Mutating a Minibinder Against a bAvd-like Protein

The target was the bAvd-like domain-containing protein from the Parcubacteria group.

Target sequence: MYDLLKDVHVARRTFAKTEKYALGEKLENALLDVLLSILEAGRERHEWKVAAIEAALRNLEKARILIRLAWDTQQIHERRMSEWQAAGDKIGRMLGGWRKAS

Starting binder sequence: SKVESLEEAVEELEKEENVSIEDFEKFMDKMGEVLIEEMGISESLVQNFMNMMKKQYKEFKEEGDVESAQIFAIFMLMLARALINYVKKQKANQ

The predicted pose of the binder on its target:
Amino acid sequence: MYDLLKDVHVARRTFAKTEKYALGEKLENALLDVLLSILEAGRERHEWKVAAIEAALRNLEKARILIRLAWDTQQIHERRMSEWQAAGDKIGRMLGGWRKAS
Amino acid sequence: SKVESLEEAVEELEKEENVSIEDFEKFMDKMGEVLIEEMGISESLVQNFMNMMKKQYKEFKEEGDVESAQIFAIFMLMLARALINYVKKQKANQ
């Protein structure tokens, strides 16, 4: 896991660089939308929690598509794309678990 | 500023191999401060969000699920980075 944390640190440098490019801005906007969707899942009304989690899953999918595009357009290496997709799979399962427990 | 304080916490945690429950909770508190003060999100909604994230992290750590804890912490750091960059961009445009 230490190696994964080091790779996140290196990816952060690539991530900061993508702020200068339209693709990087789209990826960060998708991540911000994931954050805001998870915030909405914290609302008191249980019946709306599922919809907020589903929005978070859709925004996570957008982020994962943008990560694939970054690899396809040679802005990140294959190893980094693969690591981000594995993390995305794990986070998607966590959100799915929260939805099921709702 | 609250944004700079959050950014410093993110930089420190990105270097950590094993983030303690206490350090994760302090990071979440700083993230909450930015959400309230810079994004104008209600204190009650932010507190619920922080409690959910702290609870999930604590559960992973107490269960000994090191991989899930690390992935979750990395994910939260990524969200914090997106928040920091957004807030900095908004301030630069003022």
């Amino acid at each position: 896991m230490y190696d994964l944390l080091k790779d996140v640190h290196v990816a952060r440098r690539t991530f900061a660089k993508t702020e200068k490019y339209a693709l990087g801005e789209k990826l960060e906007n998708a991540l911000l939308d994931v954050l805001l969707s998870i915030l909405e899942a914290g609302r008191e009304r249980h019946e709306w929690k599922v919809a907020a989690i589903e929005a978070a899953l859709r925004n996570l999918e957008k982020a994962r598509i943008l990560i694939r595009l970054a690899w396809d357009t040679q802005q990140i290496h294959e190893r980094r794309m693969s690591e981000w997709q594995a993390a995305g799979d794990k986070i998607g399962r966590m959100l799915g678990g929260w939805r099921k427990a709702s | 500023s609250k944004v700079e304080s959050l950014e410093e916490a993110v930089e420190e945690l990105e270097k950590e191999e094993n983030v303690s429950i206490e350090d994760f909770e302090k990071f979440m508190d700083k993230m909450g401060e930015v959400l309230i003060e810079e994004m104008g999100i209600s204190e009650s909604l932010v507190q619920n969000f922080m409690n959910m994230m702290k609870k999930q992290y604590k559960e992973f750590k107490e269960e000994g699920d090191v991989e899930s804890a690390q992935i979750f912490a990395i994910f939260m750091l990524m969200l914090a980075r997106a928040l920091i960059n957004y807030v900095k961009k908004q301030k630069a445009n003022q």

All structures and effects on binding described here came from computational prediction, not laboratory measurement.

Round 1. With proline in place of the binder's Phe75, predicted engagement of the target waned sharply. The phenylalanine, in helix 4, had rested against the target's Val34, Ile38 and Ile91, whereas the variant could not be placed reliably. Proline probably both removed a large hydrophobic surface and disrupted the helix.

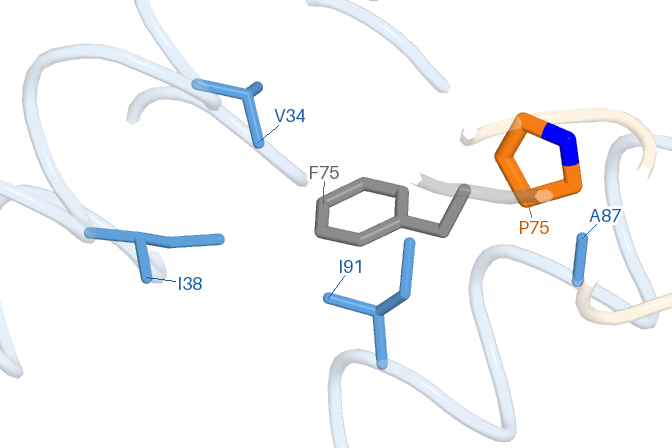
Proline in place of Phe75 near target Val34, Ile38 and Ile91, with the old side chain gray, the new one orange and target residues blue. The close-ups each come from a single predicted structure, whose polar contacts are dashed; some don't hold up in repeat predictions, and the text doesn't count them.

Round 2. Between the working design, still the starting sequence, and a variant with aspartate in place of Leu83, the better predicted binder was by far the working design. This helix 4 leucine had touched the target's Leu35, and no dependable complex emerged without it. A carboxylate is costly to strip of water and probably suited that nonpolar neighbor poorly.

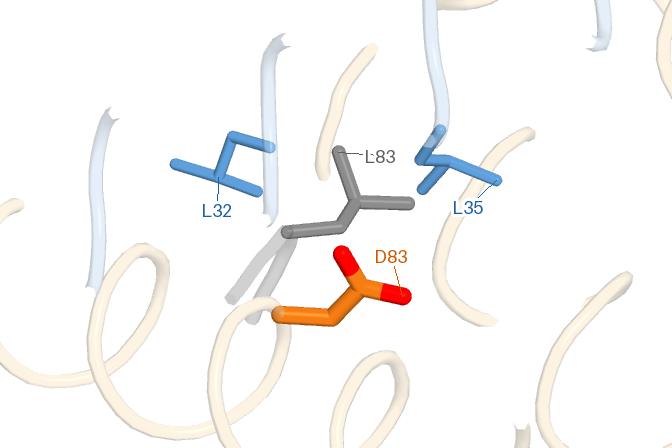
Aspartate in place of Leu83, with target Leu32 and Leu35.

Round 3. With valine in place of Leu79 in helix 4, the modelled interface was much less stable. Leucine had spanned the target's Leu31, Val34 and Leu35, but valine reached only Leu35. The binder's Phe75 and Leu83 also lost contacts, although its Ala82 gained one. The shorter side chain apparently left the hydrophobic center underfilled.

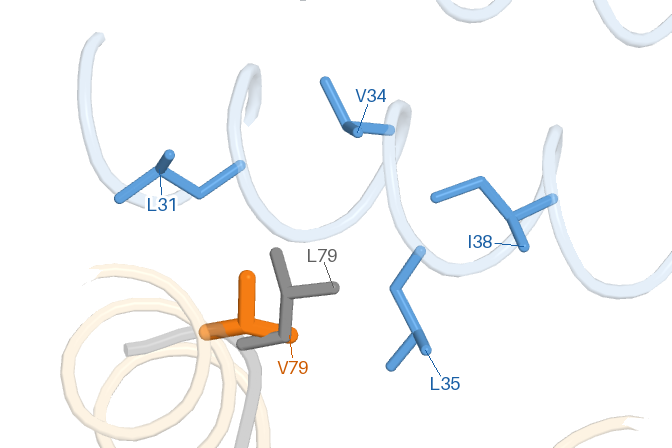
Valine in place of Leu79, with target Leu31, Val34, Leu35 and Ile38.

Round 4. Given leucine in place of Asn48, valine in place of Gln56, tyrosine in place of Phe75 and phenylalanine in place of Arg81, the binder was predicted to bind far worse. Its placement became uncertain. Asn48, in helix 3, had hydrogen-bonded to the backbone of the target's Gly42, while Gln56 and Arg81 had lacked steady partners. Losing that bond or burying a hydroxyl at position 75 might have hurt, but the effects could not be separated.

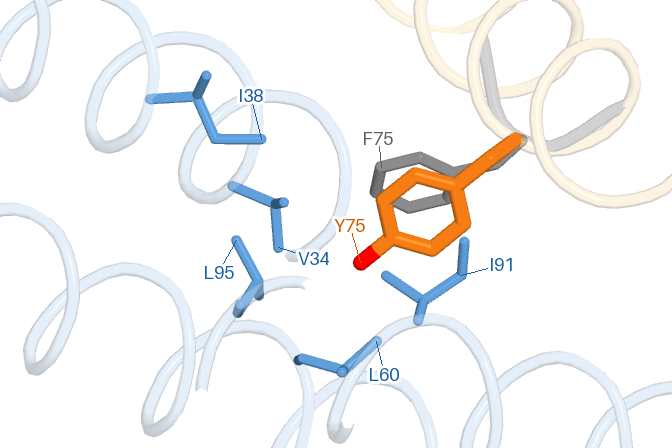
Tyrosine in place of Phe75, laid onto the earlier design's pose, with target Val34, Ile38, Leu60, Ile91 and Leu95.

Round 5. With lysine in place of both Glu43 and Ser44, glutamine in place of Leu45 and tyrosine in place of Val66, predicted engagement persisted essentially unchanged. In helix 3, Lys44 formed a new salt bridge with the target's Glu44. Gln45 kept leucine's contacts with the target's Leu39 and Arg43, lost Gly42 and hydrogen-bonded to the Leu39 backbone. Positions 43 and 66 still had no steady partner. Gains and losses may have cancelled, and the mutations were not retained.

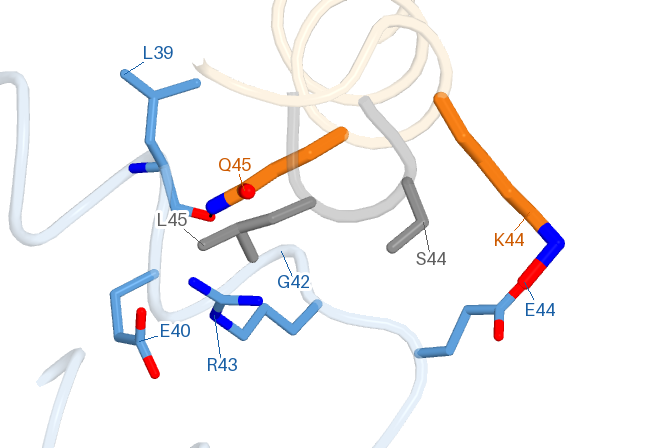
Glutamine in place of Leu45 and lysine in place of Ser44, with target Leu39, Glu40, Gly42, Arg43 and Glu44.

Round 6. Of the working design and a variant with aspartate in place of Glu67, the working design was expected to bind better. The glutamate, in helix 4, had touched the target's Met1, whereas aspartate made no steady contact. Since the charge was conserved, shorter reach or aspartate's weaker preference for helices was a plausible cause.

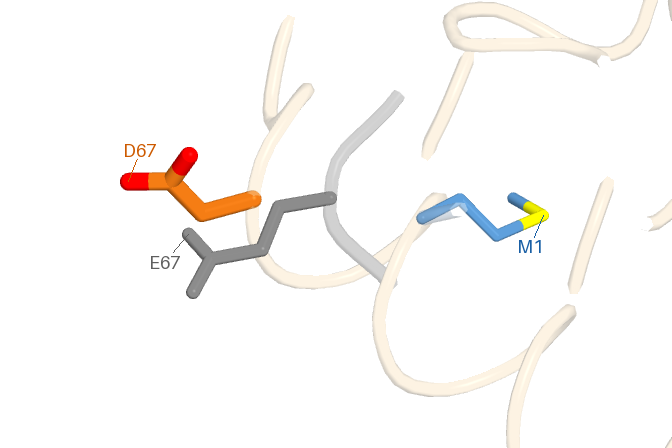
Aspartate in place of Glu67, with target Met1.

Round 7. With glutamate in place of Leu45, the computed interface was less stable. Leucine had lain against the target's Leu39, Gly42 and Arg43. Glutamate kept only Arg43 and sat close to the target's Glu40, and the binder's Leu83 lost its contact with target Leu35. Because neutral glutamine had been tolerated here amid other mutations, charge repulsion seemed a likelier explanation than polarity alone.

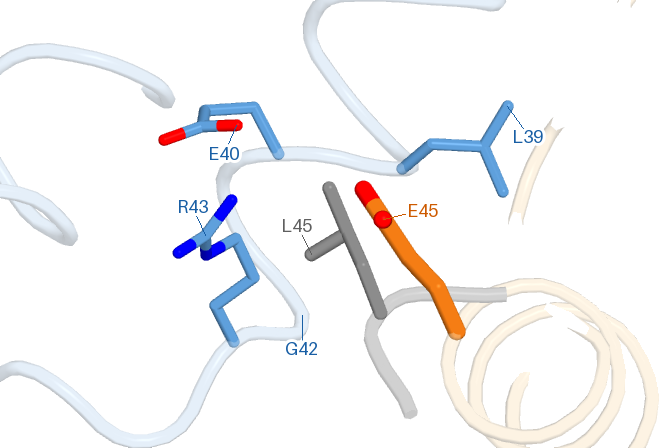
Glutamate in place of Leu45, with target Leu39, Glu40, Gly42 and Arg43.

Round 8. As for glycine in place of Glu17, the binder was predicted to bind about as well as before. This loop glutamate had only grazed the target's Tyr2, and glycine had no steady partner, so there was presumably little to lose. The working design stayed as it was.

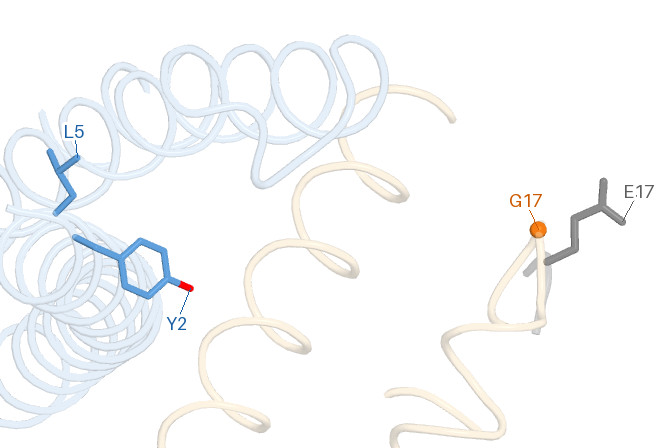
Glycine in place of Glu17, with target Tyr2 and Leu5.

Round 9. With phenylalanine in place of Asn48, valine in place of Met78, aspartate in place of Asn85 and leucine in place of Tyr86, modelled engagement fell steeply. No reliable binding position remained. In helix 4, Met78 had contacted the target's Leu31 and Trp84, Asn85 had hydrogen-bonded to its Glu28, and Tyr86 had covered its Leu32. Lost packing, repulsion between Asp85 and Glu28, and removal of the Asn48 hydrogen bond were all possible contributors.

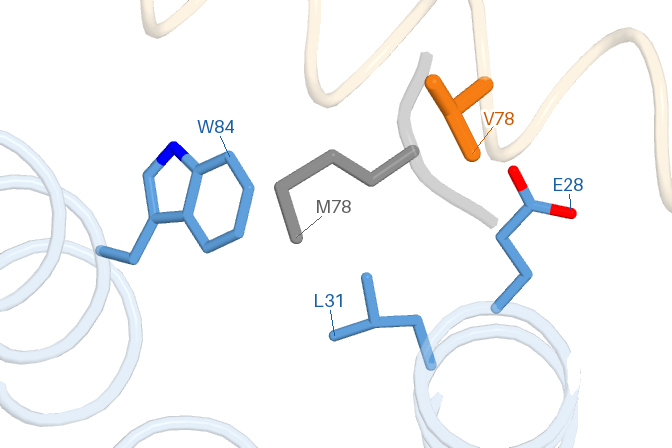
Valine in place of Met78, with target Glu28, Leu31 and Trp84.

Round 10. Against a variant with arginine in place of Glu17, glutamine in place of Met31, leucine in place of Met52 and isoleucine in place of Glu67, the working design was much the better predicted binder. The variant's position on the target was unresolved. Met31, in helix 2, had packed against the target's Leu35, Glu67 had touched its Met1, and Glu17 and Met52 had made only glancing contacts. A polar residue beside Leu35 may have been unfavorable, though no mutation could be singled out.

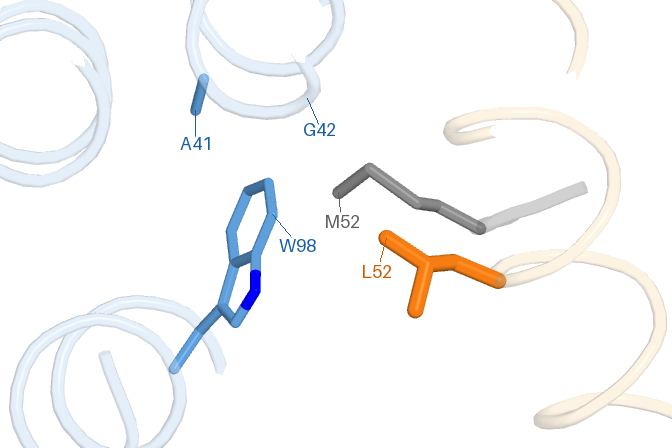
Leucine in place of Met52, with target Ala41, Gly42 and Trp98.

Round 11. With aspartate in place of Ser68 in helix 4, the predicted interface was more stable. Serine's hydrogen bond to the target's Lys90 became a salt bridge. The added charge attraction apparently outweighed a lost contact between the binder's Met78 and the target's Leu31. This variant became the working design.

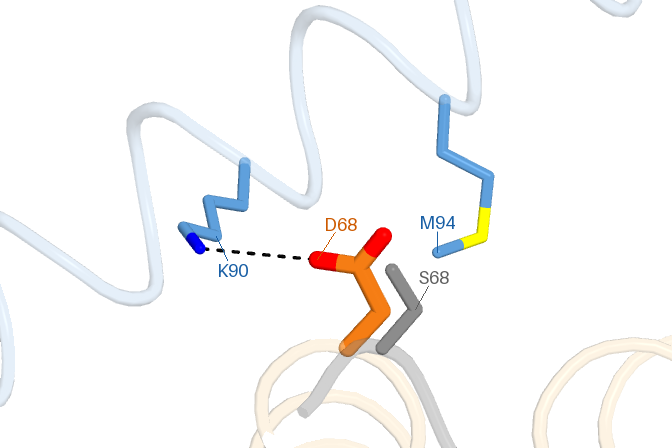
Aspartate in place of Ser68, with target Lys90 and Met94.

Round 12. Given glutamate in place of Gln56 in helix 3, the binder was expected to bind worse. In the new working design, Gln56 lay against the target's Trp98 and hydrogen-bonded to it. Glutamate instead touched the target's Met94. The swap gave up the tryptophan interaction and put a charge beside a nonpolar side chain, either of which may have hurt.

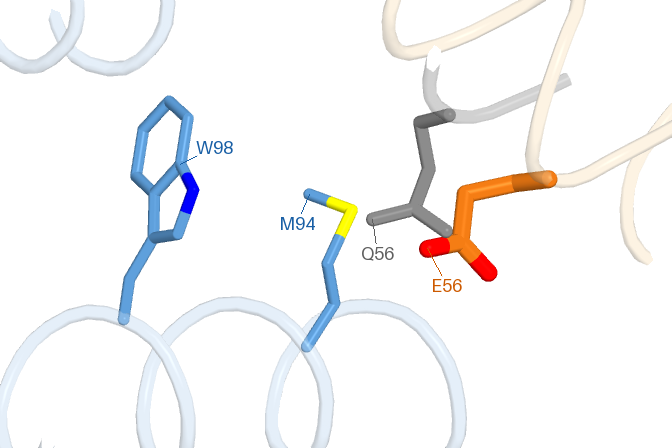
Glutamate in place of Gln56, with target Met94 and Trp98.

Round 13. With isoleucine in place of Leu45, glutamate in place of Met53, leucine in place of Phe75 and alanine in place of Leu83, predicted engagement weakened greatly. The variant yielded no trustworthy complex. All had been hydrophobic contact residues, with Met53 of helix 3 now touching the target's Trp98. Shrinking positions 75 and 83 while charging position 53 probably sacrificed too much nonpolar surface.

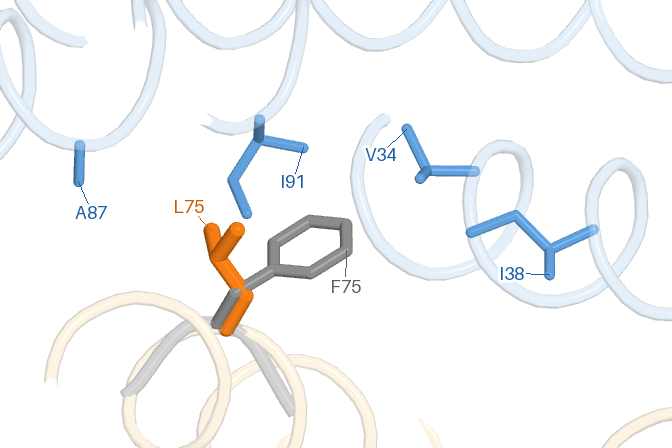
Leucine in place of Phe75, laid onto the earlier design's pose, with target Val34, Ile38, Ala87 and Ile91.

Round 14. Between the working design and a variant with leucine in place of both Ile71 and Phe75, methionine in place of Leu79 and alanine in place of Leu83, predicted binding strongly favored the working design. Along helix 4, position 71 exchanged the target's Lys90 and Ile91 for Glu83 and Ala86. Leu75 kept only target Ile91, Met79 lost target Leu31, and Ala83 no longer reached target Leu35. The binder's Gln56 also left Trp98. Thinner hydrophobic packing overall was the likely cause.

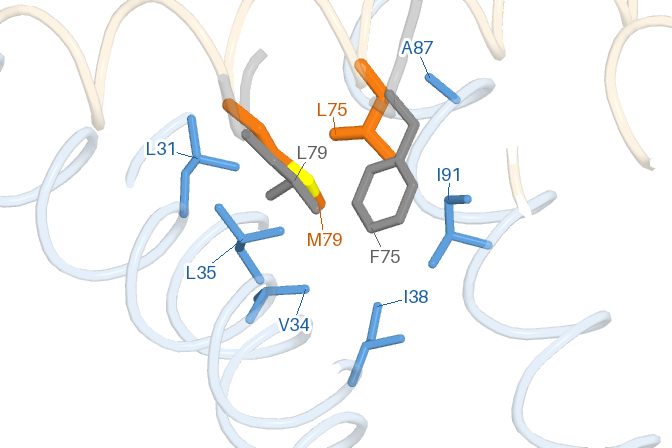
Methionine in place of Leu79 and leucine in place of Phe75, with target Leu31, Val34, Leu35, Ile38, Ala87 and Ile91.

Round 15. With asparagine in place of Gln56, the modelled interface was less stable. The shorter amide lost the hydrogen bond to the target's Trp98 and merely brushed its Met94. The binder shifted, gaining some contacts but separating its Met53 from target Trp98 and its Phe75 from target Ile38. Together with round 12, this suggested that both glutamine's length and its amide suited the site.

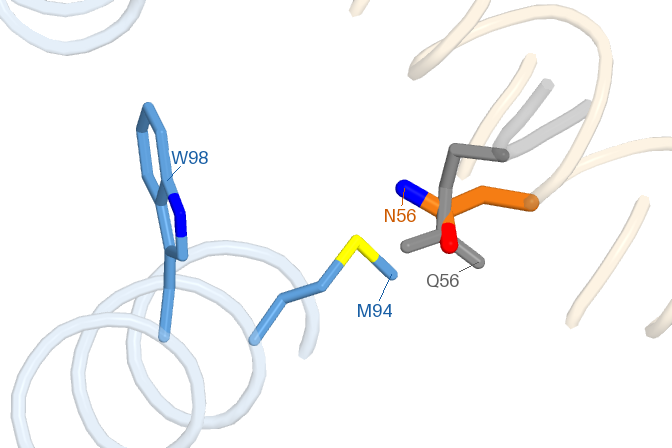
Asparagine in place of Gln56, with target Met94 and Trp98.

Round 16. As for glutamine in place of Ile71, the binder was predicted to bind better. Isoleucine had contacted the target's Ala87, Lys90 and Ile91, whereas glutamine lay against Ala86 and Lys90. The binder shifted so that its Phe72 met target Ile91, its Ile74 met Ala87, and its Phe60 moved from Met94 to Lys90. A polar side chain plausibly suited the lysine while neighbors took over the hydrophobic packing, offsetting the loss of the bond between Gln56 and target Trp98. The mutation joined Asp68 in the working design.

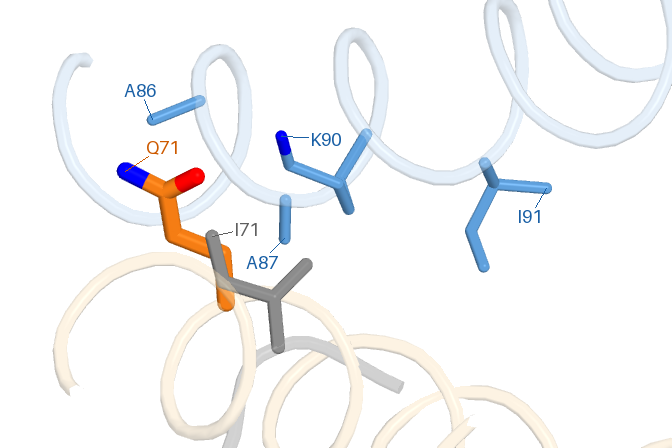
Glutamine in place of Ile71, with target Ala86, Ala87, Lys90 and Ile91.

Round 17. With phenylalanine in place of Asn48, now the sole mutation, predicted engagement waned. The ring rested on the target's Gly42 but could not reproduce asparagine's hydrogen bond to that backbone. Nonpolar bulk seemed a poor substitute for the bond, consistent with rounds 4 and 9.

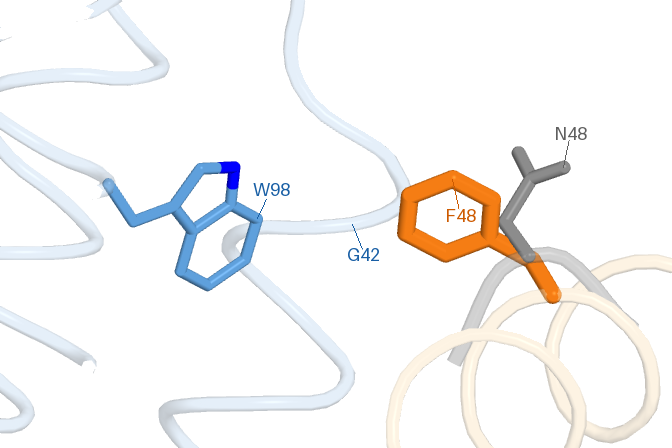
Phenylalanine in place of Asn48, with target Gly42 and Trp98.

Round 18. Of the working design and a variant with tyrosine in place of Phe60, valine in place of Met76, methionine in place of Leu79 and histidine in place of Tyr86, the better predicted binder was the variant. Tyr60, in helix 3, stayed against the target's Lys90 and added a hydrogen bond to its backbone. Met79 kept target Val34 and Leu35 but lost Leu31, His86 preserved the contact with target Leu32, and position 76 still lacked a steady partner. Elsewhere, the binder's Gln71 hydrogen-bonded to Lys90, Phe72 also reached it, and Met52 met target Met94. Fuller engagement of Lys90 may explain the gain, although no mutation was tested alone. All were kept.

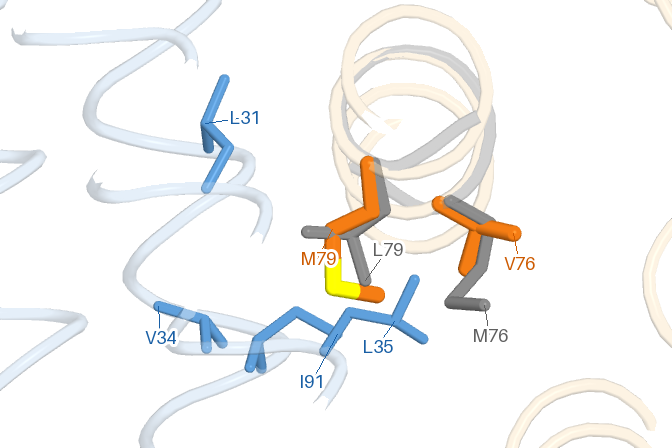
Methionine in place of Leu79 and valine in place of Met76, with target Leu31, Val34, Leu35 and Ile91.

The best design carried Tyr60, Asp68, Gln71, Val76, Met79 and His86. It had a confidently modelled interface and was predicted to bind far better than the starting design.

Final binder sequence: SKVESLEEAVEELEKEENVSIEDFEKFMDKMGEVLIEEMGISESLVQNFMNMMKKQYKEYKEEGDVEDAQQFAIFVLMMARALINHVKKQKANQ

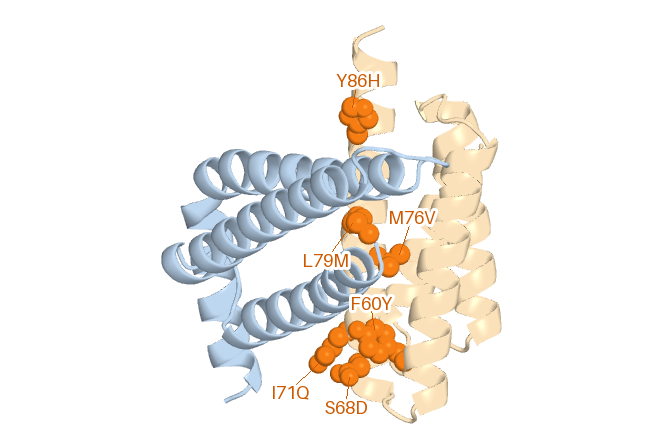
The whole final complex, with the target pale blue, the binder pale orange and side chains that differ from the start as orange spheres.

Against this target, the predictions favored large hydrophobic side chains over the surface formed by its Leu31, Val34, Leu35, Ile38, Leu39 and Ile91. The binder supplied phenylalanine at 75, leucine or, in combination, methionine at 79, and leucine at 83, supported by Met31, Leu45, Phe49, Phe72 and Met78.

Around that center, the predictions favored matched polar groups. Aspartate at binder position 68 paired with the target's Lys90 and finally also Arg93, while Gln71 and Tyr60 hydrogen-bonded to Lys90. The binder's Asn48 bonded to the target's Gly42 backbone, and its Asn85 and Lys89 met the target's acidic Glu28.

The predictions disfavored proline at binder position 75, valine at 79, negative charge at 45, 56 or 83, shorter side chains at 56 or 67, and an aromatic ring in place of the amide at 48.